# Shaping a minibinder against a cyanobacterial antitoxin

The target is a protein from Cyanobacteriota annotated as an addiction module antitoxin, possibly a single domain of it. Its site combines a strand near the N-terminus with a helical surface of hydrophobic and positively charged side chains.

Target sequence: MIEVRFTLPFIRRLKSLTKRYRKIQSDIQPIIEQLQNGNLIGDQISGLDFPIFKVRAKNSDIPTGKSGGYRVIYQVVSPELILLLLIYAKSDQTDVSLDEIKDAIGKA

Starting minibinder, 83 residues: PISRSAYRLLQSFLLFVIFHDPDGNDDPEFIREQFERAKEREGVDDEEFDELFDEALAYIKENEGDGDPDEIILLWMMSKARQ

Folding the sequences together gives this model.
């Protein structure tokens, strides 16, 4: 089982989202479980020195499909450790910049 | 140093606070009860739990005003993991 750990930037984003989206726990928990099982879901983001992935999660609090869901950014630190770096709702933010990801890595 | 089981326990507690008490409004006794439930779930012994809980409370008090309690605890957990 791979250790999946939260980071300060991640929990700050998560706390903000839970105030608006009551079902976010049930929407993200499957992502965490997949990562713990070693399934590196989502797509790797190019242009970074570390293996960073972006994965989509549904947002059960809105009726729209994948385009209205969440995005989770995570780093594979080692074969046994994954850091959750950021989470955002597509409705709040179309994408995430490399600078934003680099900042989260430095704060992780 | 902190064990992997103890780290998971503390992280489960943080998740509970974030999802169920994001504004920090719950009764401290209710919060303690949830922390002890995570102890039993992760199989952390009582002595290790008591030491970690006391250390965490001391850290929160010493860093009061530097951020939300859950963020202060996460920073403390990260520092323990680096030892």
């Amino acid at each position: 089982m791979i250790e999946v750990r939260f980071t300060l930037p991640f929990i700050r984003r998560l706390k903000s989202l839970t105030k608006r989206y009551r079902k976010i726990q049930s929407d993200i928990q499957p992502i965490i479980e997949q990562l713990q099982n070693g399934n590196l879901i989502g797509d790797q983001i190019s242009g970074l020195d570390f293996p960073i992935f972006k994965v989509r999660a549904k947002n059960s609090d809105i009726p729209t499909g994948k385009s209205g869901g969440y995005r989770v950014i995570y780093q594979v630190v080692s074969p046994e450790l994954i850091l959750l770096l950021l989470i955002y709702a597509k409705s709040d933010q179309t994408d995430v910049s490399l600078d934003e990801i680099k900042d989260a890595i430095g704060k992780a | 140093p902190i064990s992997r089981s103890a780290y998971r326990l503390l992280q489960s507690f943080l998740l509970f606070v974030i999802f169920h008490d994001p504004d920090g409004n719950d009764d401290p006794e209710f919060i303690r009860e949830q922390f002890e439930r995570a102890k039993e779930r992760e199989g952390v012994d009582d002595e290790e739990f008591d030491e970690l809980f006391d250390e965490a409370l001391a850290y929160i008090k010493e860093n009061e005003g530097d951020g939300d309690p859950d963020e202060i605890i996460l920073l403390w957990m990260m520092s323990k993991a680096r030892q």

Every structure and binding change here is computed from modelled complexes, and none is measured. Each mutant is compared with the parent sequence, meaning the best design so far. Target residues are always labelled as such, and all others belong to the binder.

At the start, the binder's helix 1 runs from the target's strand to its hydrophobic surface, while helix 4 and the preceding loop face target L8, R12 and K15.

## The two contact helices

Q: What does I18A, in helix 1, do?

A: It gives a large predicted gain and becomes the parent sequence. Isoleucine rests against target I11 and L14. Alanine keeps the latter contact, and its backbone hydrogen-bonds to target T18. Y7, L15 and P22 gain contacts, while Q11 loses some of its hold on the strand. A smaller side chain may let the helix settle closer.

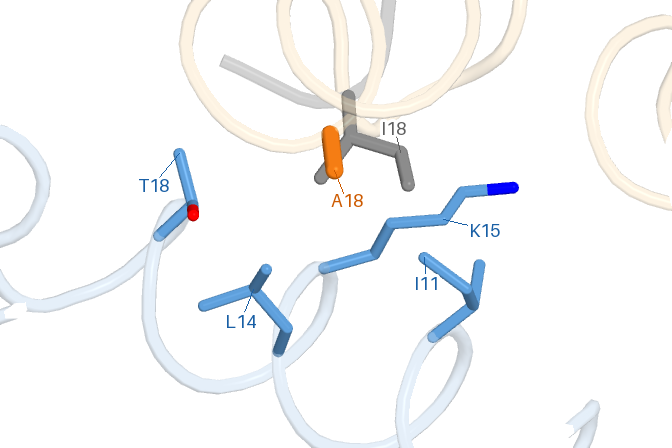
I18A beside target I11, L14, K15 and T18, with the old side chain gray, the new one orange and target residues blue. Here and below, any dashes link polar atoms that lie close in one sampled model; the description keeps to bonds found in a majority of the models.

Q: How does E71D fare in helix 4?

A: It underperforms badly in silico and is dropped. Both acids touch target L8 and form salt bridges with target R12 and K15, so local contacts do not explain the result. Y7 loses target E3 and L74 loses target F6, perhaps because the binder shifts to accommodate the shorter acid.

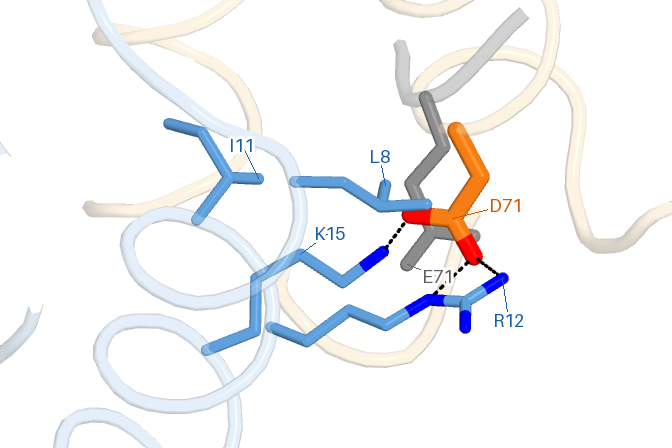
E71D with target L8, R12 and K15.

Q: What about Y7Q, opposite the strand?

A: It is predicted to be neutral, and the parent sequence stays. Tyrosine lies against target E3 and hydrogen-bonds to target R5, whereas glutamine bonds only to target E3. Q11 also loses its bond to target V4, and L74 its contact with target I11.

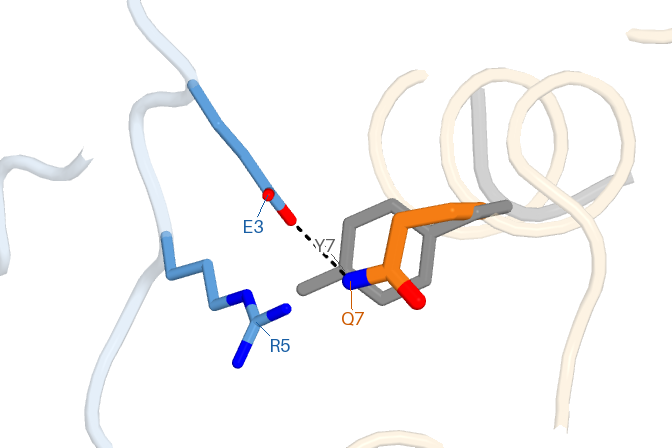
Y7Q with target E3 and R5.

Q: What happens when L14Y adds a ring to helix 1?

A: The mutation is expected to hurt greatly and is not kept. Leucine only grazes target F6, while tyrosine reaches target I11. However, Q11, L15 and F19 lose contact with target F6, I32 and I28, respectively, suggesting that the ring displaces its neighbours.

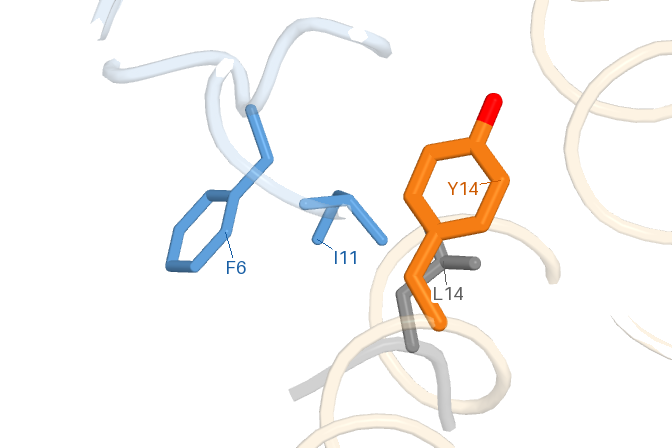
Binder L14Y with target F6 and I11.

Q: How do Q11N and M78Q fare together?

A: The mutant outperforms the parent sequence in silico, and both mutations carry forward. The shorter amide at 11 still touches target F6 and bonds to the backbone of target V4. Q78 retains methionine's contact with target A108, and its amide adds a hydrogen bond to the backbone of target K107. Either mutation could be responsible.

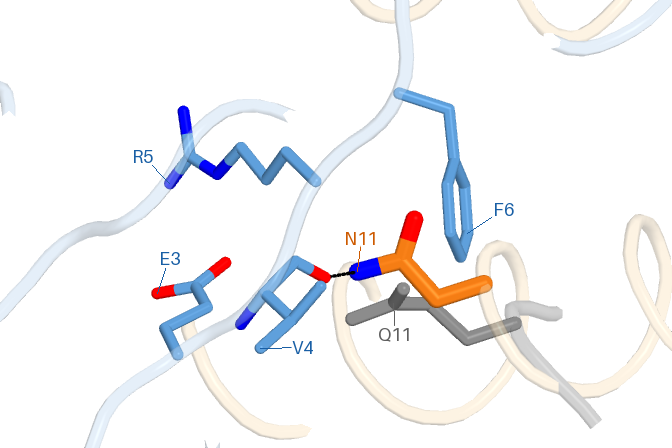
Q11N with target V4, R5 and F6.

## The hydrophobic surface and its charged border

Q: What comes of pairing L15Q with E71L?

A: A large predicted loss follows, and neither is kept. Q15 retains target F6 but trades leucine's contact with target I32 for a bond to the backbone of target V4. L71 still touches target L8 but cannot form salt bridges with target R12 and K15. Lost hydrophobic contact and lost charge pairing are both plausible causes.

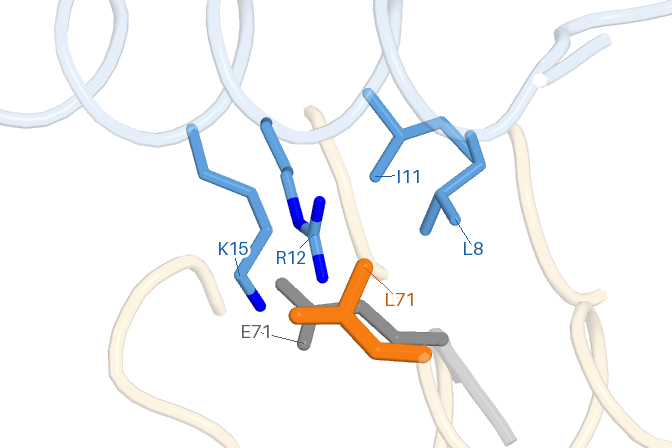
E71L with target L8, R12 and K15.

Q: And D66H, in the loop before helix 4?

A: It is predicted to be tolerated without benefit, so the parent sequence stands. Aspartate and histidine each merely brush target R12, which may be why the charge matters little here.

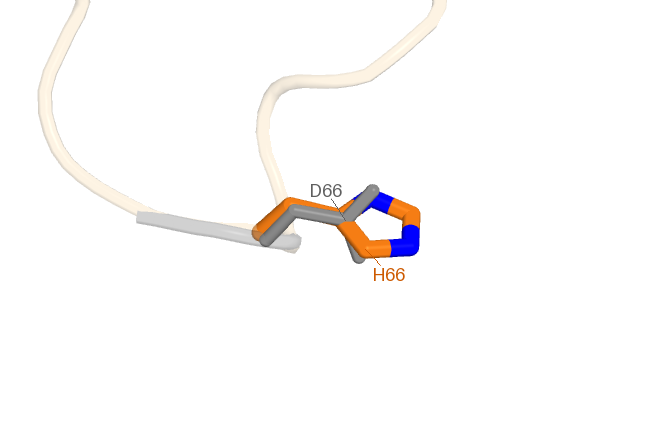
D66H, with no target residue near enough to draw.

Q: What does the charge reversal E71R do?

A: It is predicted to be severely damaging and is discarded. Arginine keeps the contact with target L8 but loses the salt bridges to target R12 and K15, whose positive charges probably repel it.

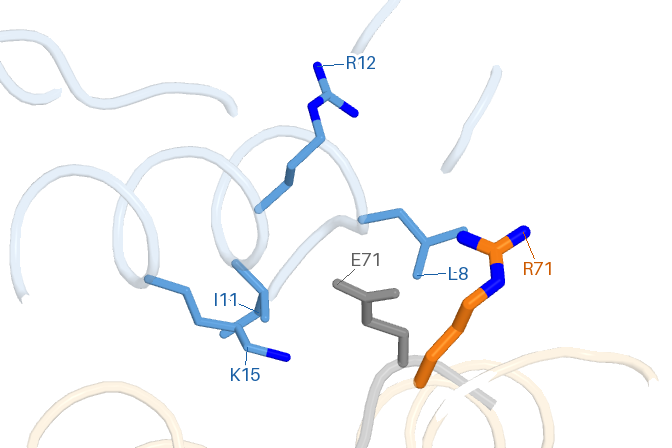
E71R with target L8, R12 and K15.

Q: How does helix 1 respond to L14F with F19T?

A: This mutant underperforms heavily in silico and goes no further. F14 keeps target F6 and adds target I11. T19 retains target L14, I24 and Q25 but, unlike phenylalanine, misses target I28. A18 and P22 also lose contacts, although others appear elsewhere. Moving bulk along the helix may unseat its end, but neither mutation is tested alone.

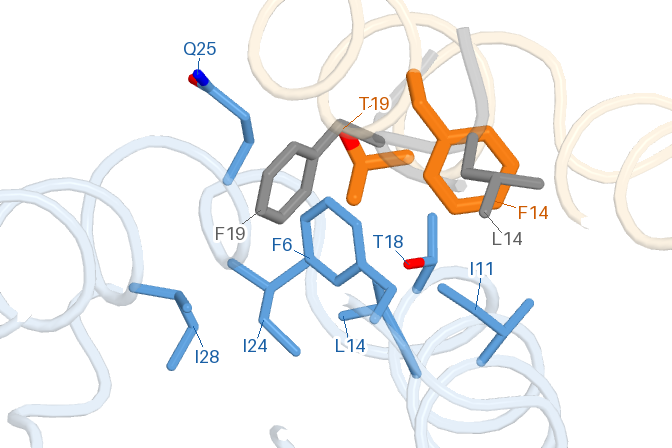
Binder L14F and F19T with target F6, I11, L14, I24, Q25 and I28.

## Helix 1, the strand and the adjoining loop

Q: What happens with N11Q and I73L?

A: The pair is expected to hurt and is not adopted. Glutamine keeps asparagine's contacts, also touching target R5 and bonding to the backbone of target F6. Neither residue at 73 consistently meets the target, but neighbouring L74 loses target I11. The cause is unresolved, and extra contacts evidently do not guarantee a predicted gain.

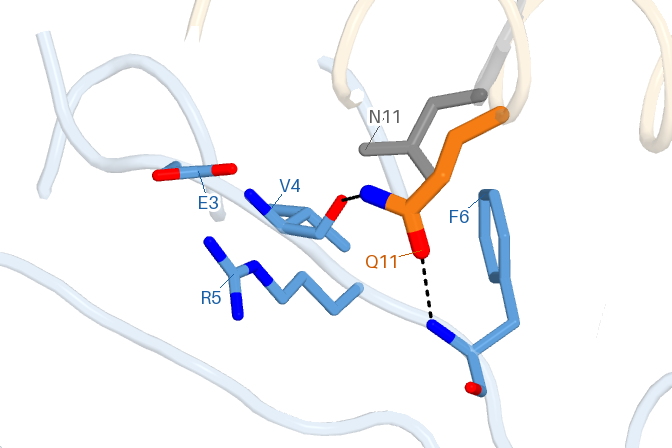
N11Q with target V4, R5 and F6.

Q: What does L15H do by itself?

A: It brings a large predicted loss, so leucine stays. Histidine keeps target F6 but loses target I32, and A18 shifts from target L14 and T18 toward target F6 and I11. A polar side chain seems ill suited to this hydrophobic spot, consistent with the earlier mutant containing L15Q.

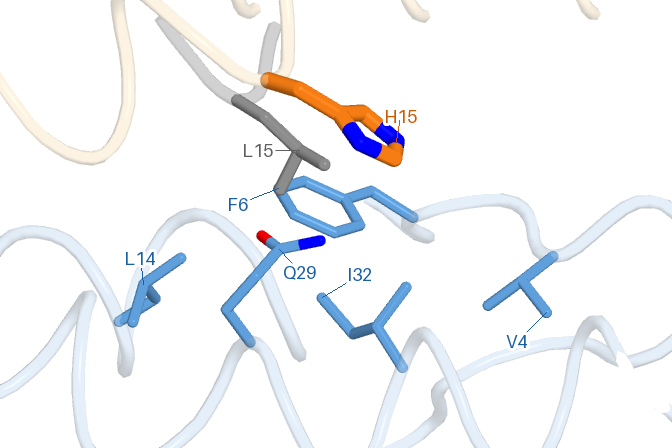
L15H with target F6, L14 and I32.

Q: What about A18N alongside D23A?

A: Together they are predicted to be highly damaging, and both are dropped. N18 touches target K15 in place of alanine's contacts with target L14 and T18. A23 gives up the salt bridge to target K19. Crowding at 18 would fit the earlier advantage of alanine over isoleucine, but the missing charge could also be responsible.

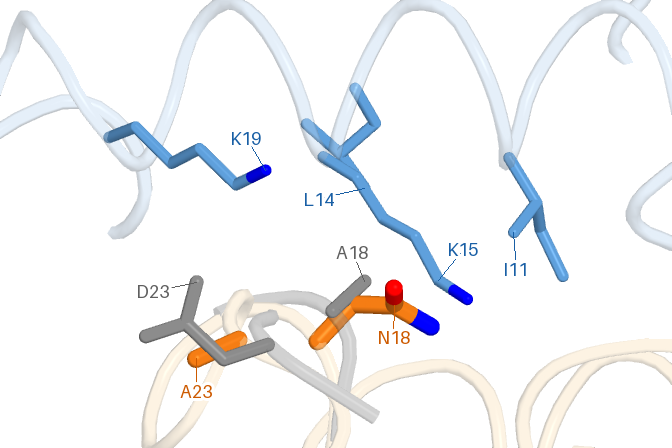
A18N and D23A with target L14, K15 and K19.

Q: How do N11F and P22Q fare?

A: They underperform by a wide margin in silico, leaving the parent sequence unchanged. Beforehand, N11 meets target V4 and F6, and P22 nestles against target K15, T18 and K19. The mutant cannot be placed reliably on the target, so there are no new contacts to interpret.

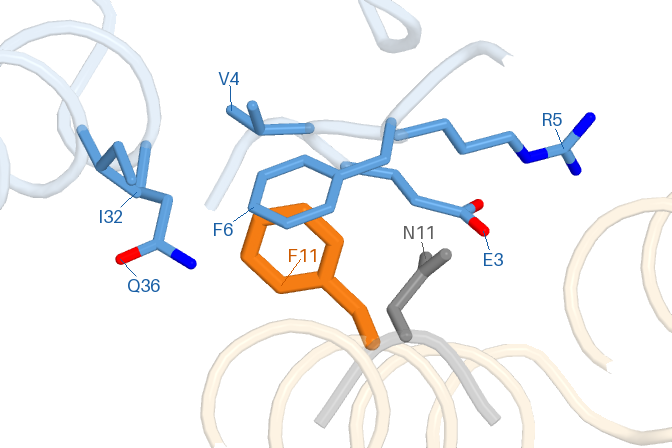
N11F with target V4, F6, I32 and Q36.

## The target's lysines and arginines

Q: What does lengthening an acid with D70E do?

A: It is expected neither to help nor to hurt, so aspartate remains. Both acids lie against target K15 and form a salt bridge with it. The flexible lysine can presumably accommodate either length.

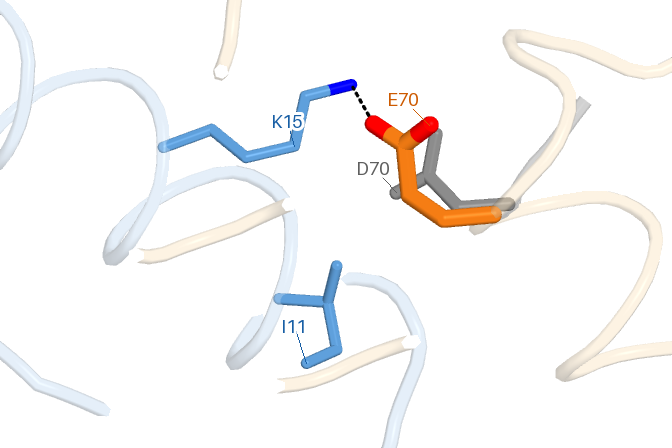
D70E with target I11 and K15.

Q: How does Y7Q fare now that the parent sequence includes Q11N and M78Q?

A: It is predicted to be advantageous and carries forward. Here tyrosine simply rests against target R5, while glutamine hydrogen-bonds to it. Earlier, the same mutation removed a bond to that arginine and cost contacts elsewhere, so its value appears to depend on the surrounding sequence.

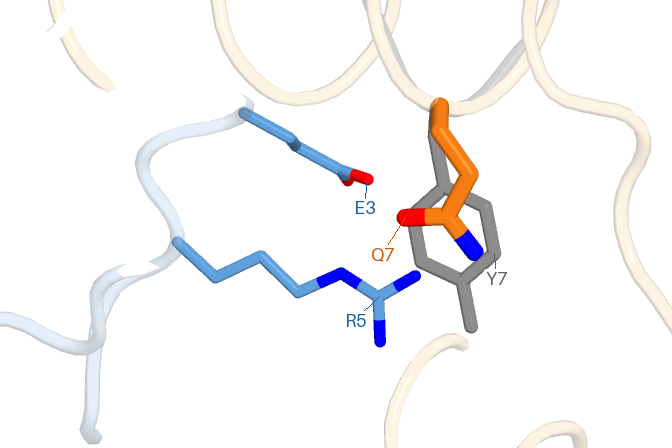
Y7Q with target E3 and R5.

Q: And E71D, on this parent sequence?

A: It is again a predicted loss, though a smaller one, and glutamate stays. Aspartate keeps target L8 and the salt bridges to target R12 and K15, but no longer lies snugly against the arginine. Side-chain length seems to matter as well as charge.

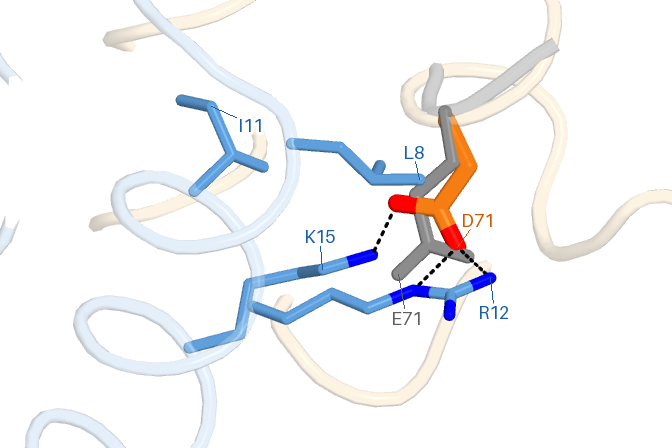
E71D with target L8, R12 and K15.

Q: What does P22F do in the loop after helix 1?

A: It is expected to hurt severely and is set aside. Proline fits against target K15, T18 and K19, whereas phenylalanine finds no lasting contact. A18 loses target L14 and T18, F19 loses target I28, and new contacts form with target M1 and Q36. The large ring, or the loss of proline's rigidity, apparently repositions the binder.

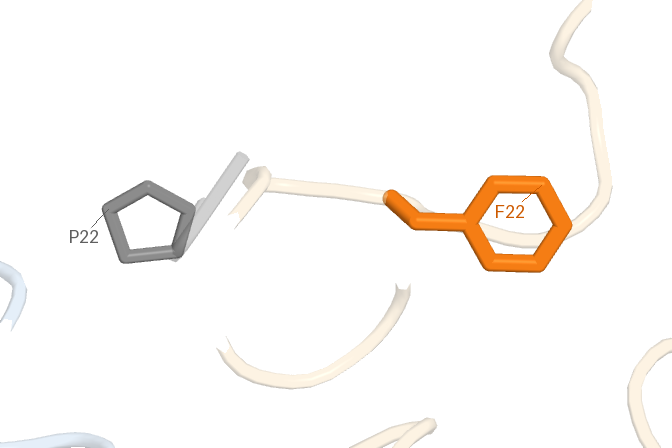
P22F, with the old binder overlaid on the new pose and no target residue near enough to draw.

## The whole interface

The best design carries Y7Q, Q11N, I18A and M78Q. It far outperforms the starting design in silico, and its interface is predicted with confidence.

Final sequence: PISRSAQRLLNSFLLFVAFHDPDGNDDPEFIREQFERAKEREGVDDEEFDELFDEALAYIKENEGDGDPDEIILLWMQSKARQ

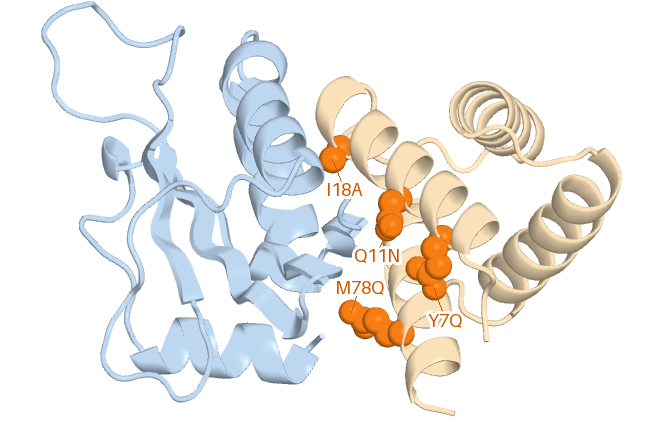
The final complex, with the target pale blue, the binder pale orange and side chains that differ from the start as orange spheres.

Along the target's strand, the predictions favor amides: Q7 bonds to target R5, and N11 to the backbone of target V4. Q78 similarly reaches the backbone of target K107. The predicted benefit of N11 and Q78 belongs to the pair, and that of Q7 appears only in their presence.

On the hydrophobic surface, they favor leucines at binder positions 14 and 15 against target F6, a small alanine at 18, and proline at 22. F19, reaching target I28, and L74, against target L8 and I11, complete this face.

Opposite the target's positive charges, the favored design presents acids: D23 to target K19, D68 and D70 to target K15, and E71 to target R12 and K15. Position 70 accepts either acid, but 71 prefers glutamate to every replacement tried.

The predictions argue against shortening, neutralizing or reversing the acid at 71, aromatic rings at 14 or 22, polar residues at 15, and bulk at 18.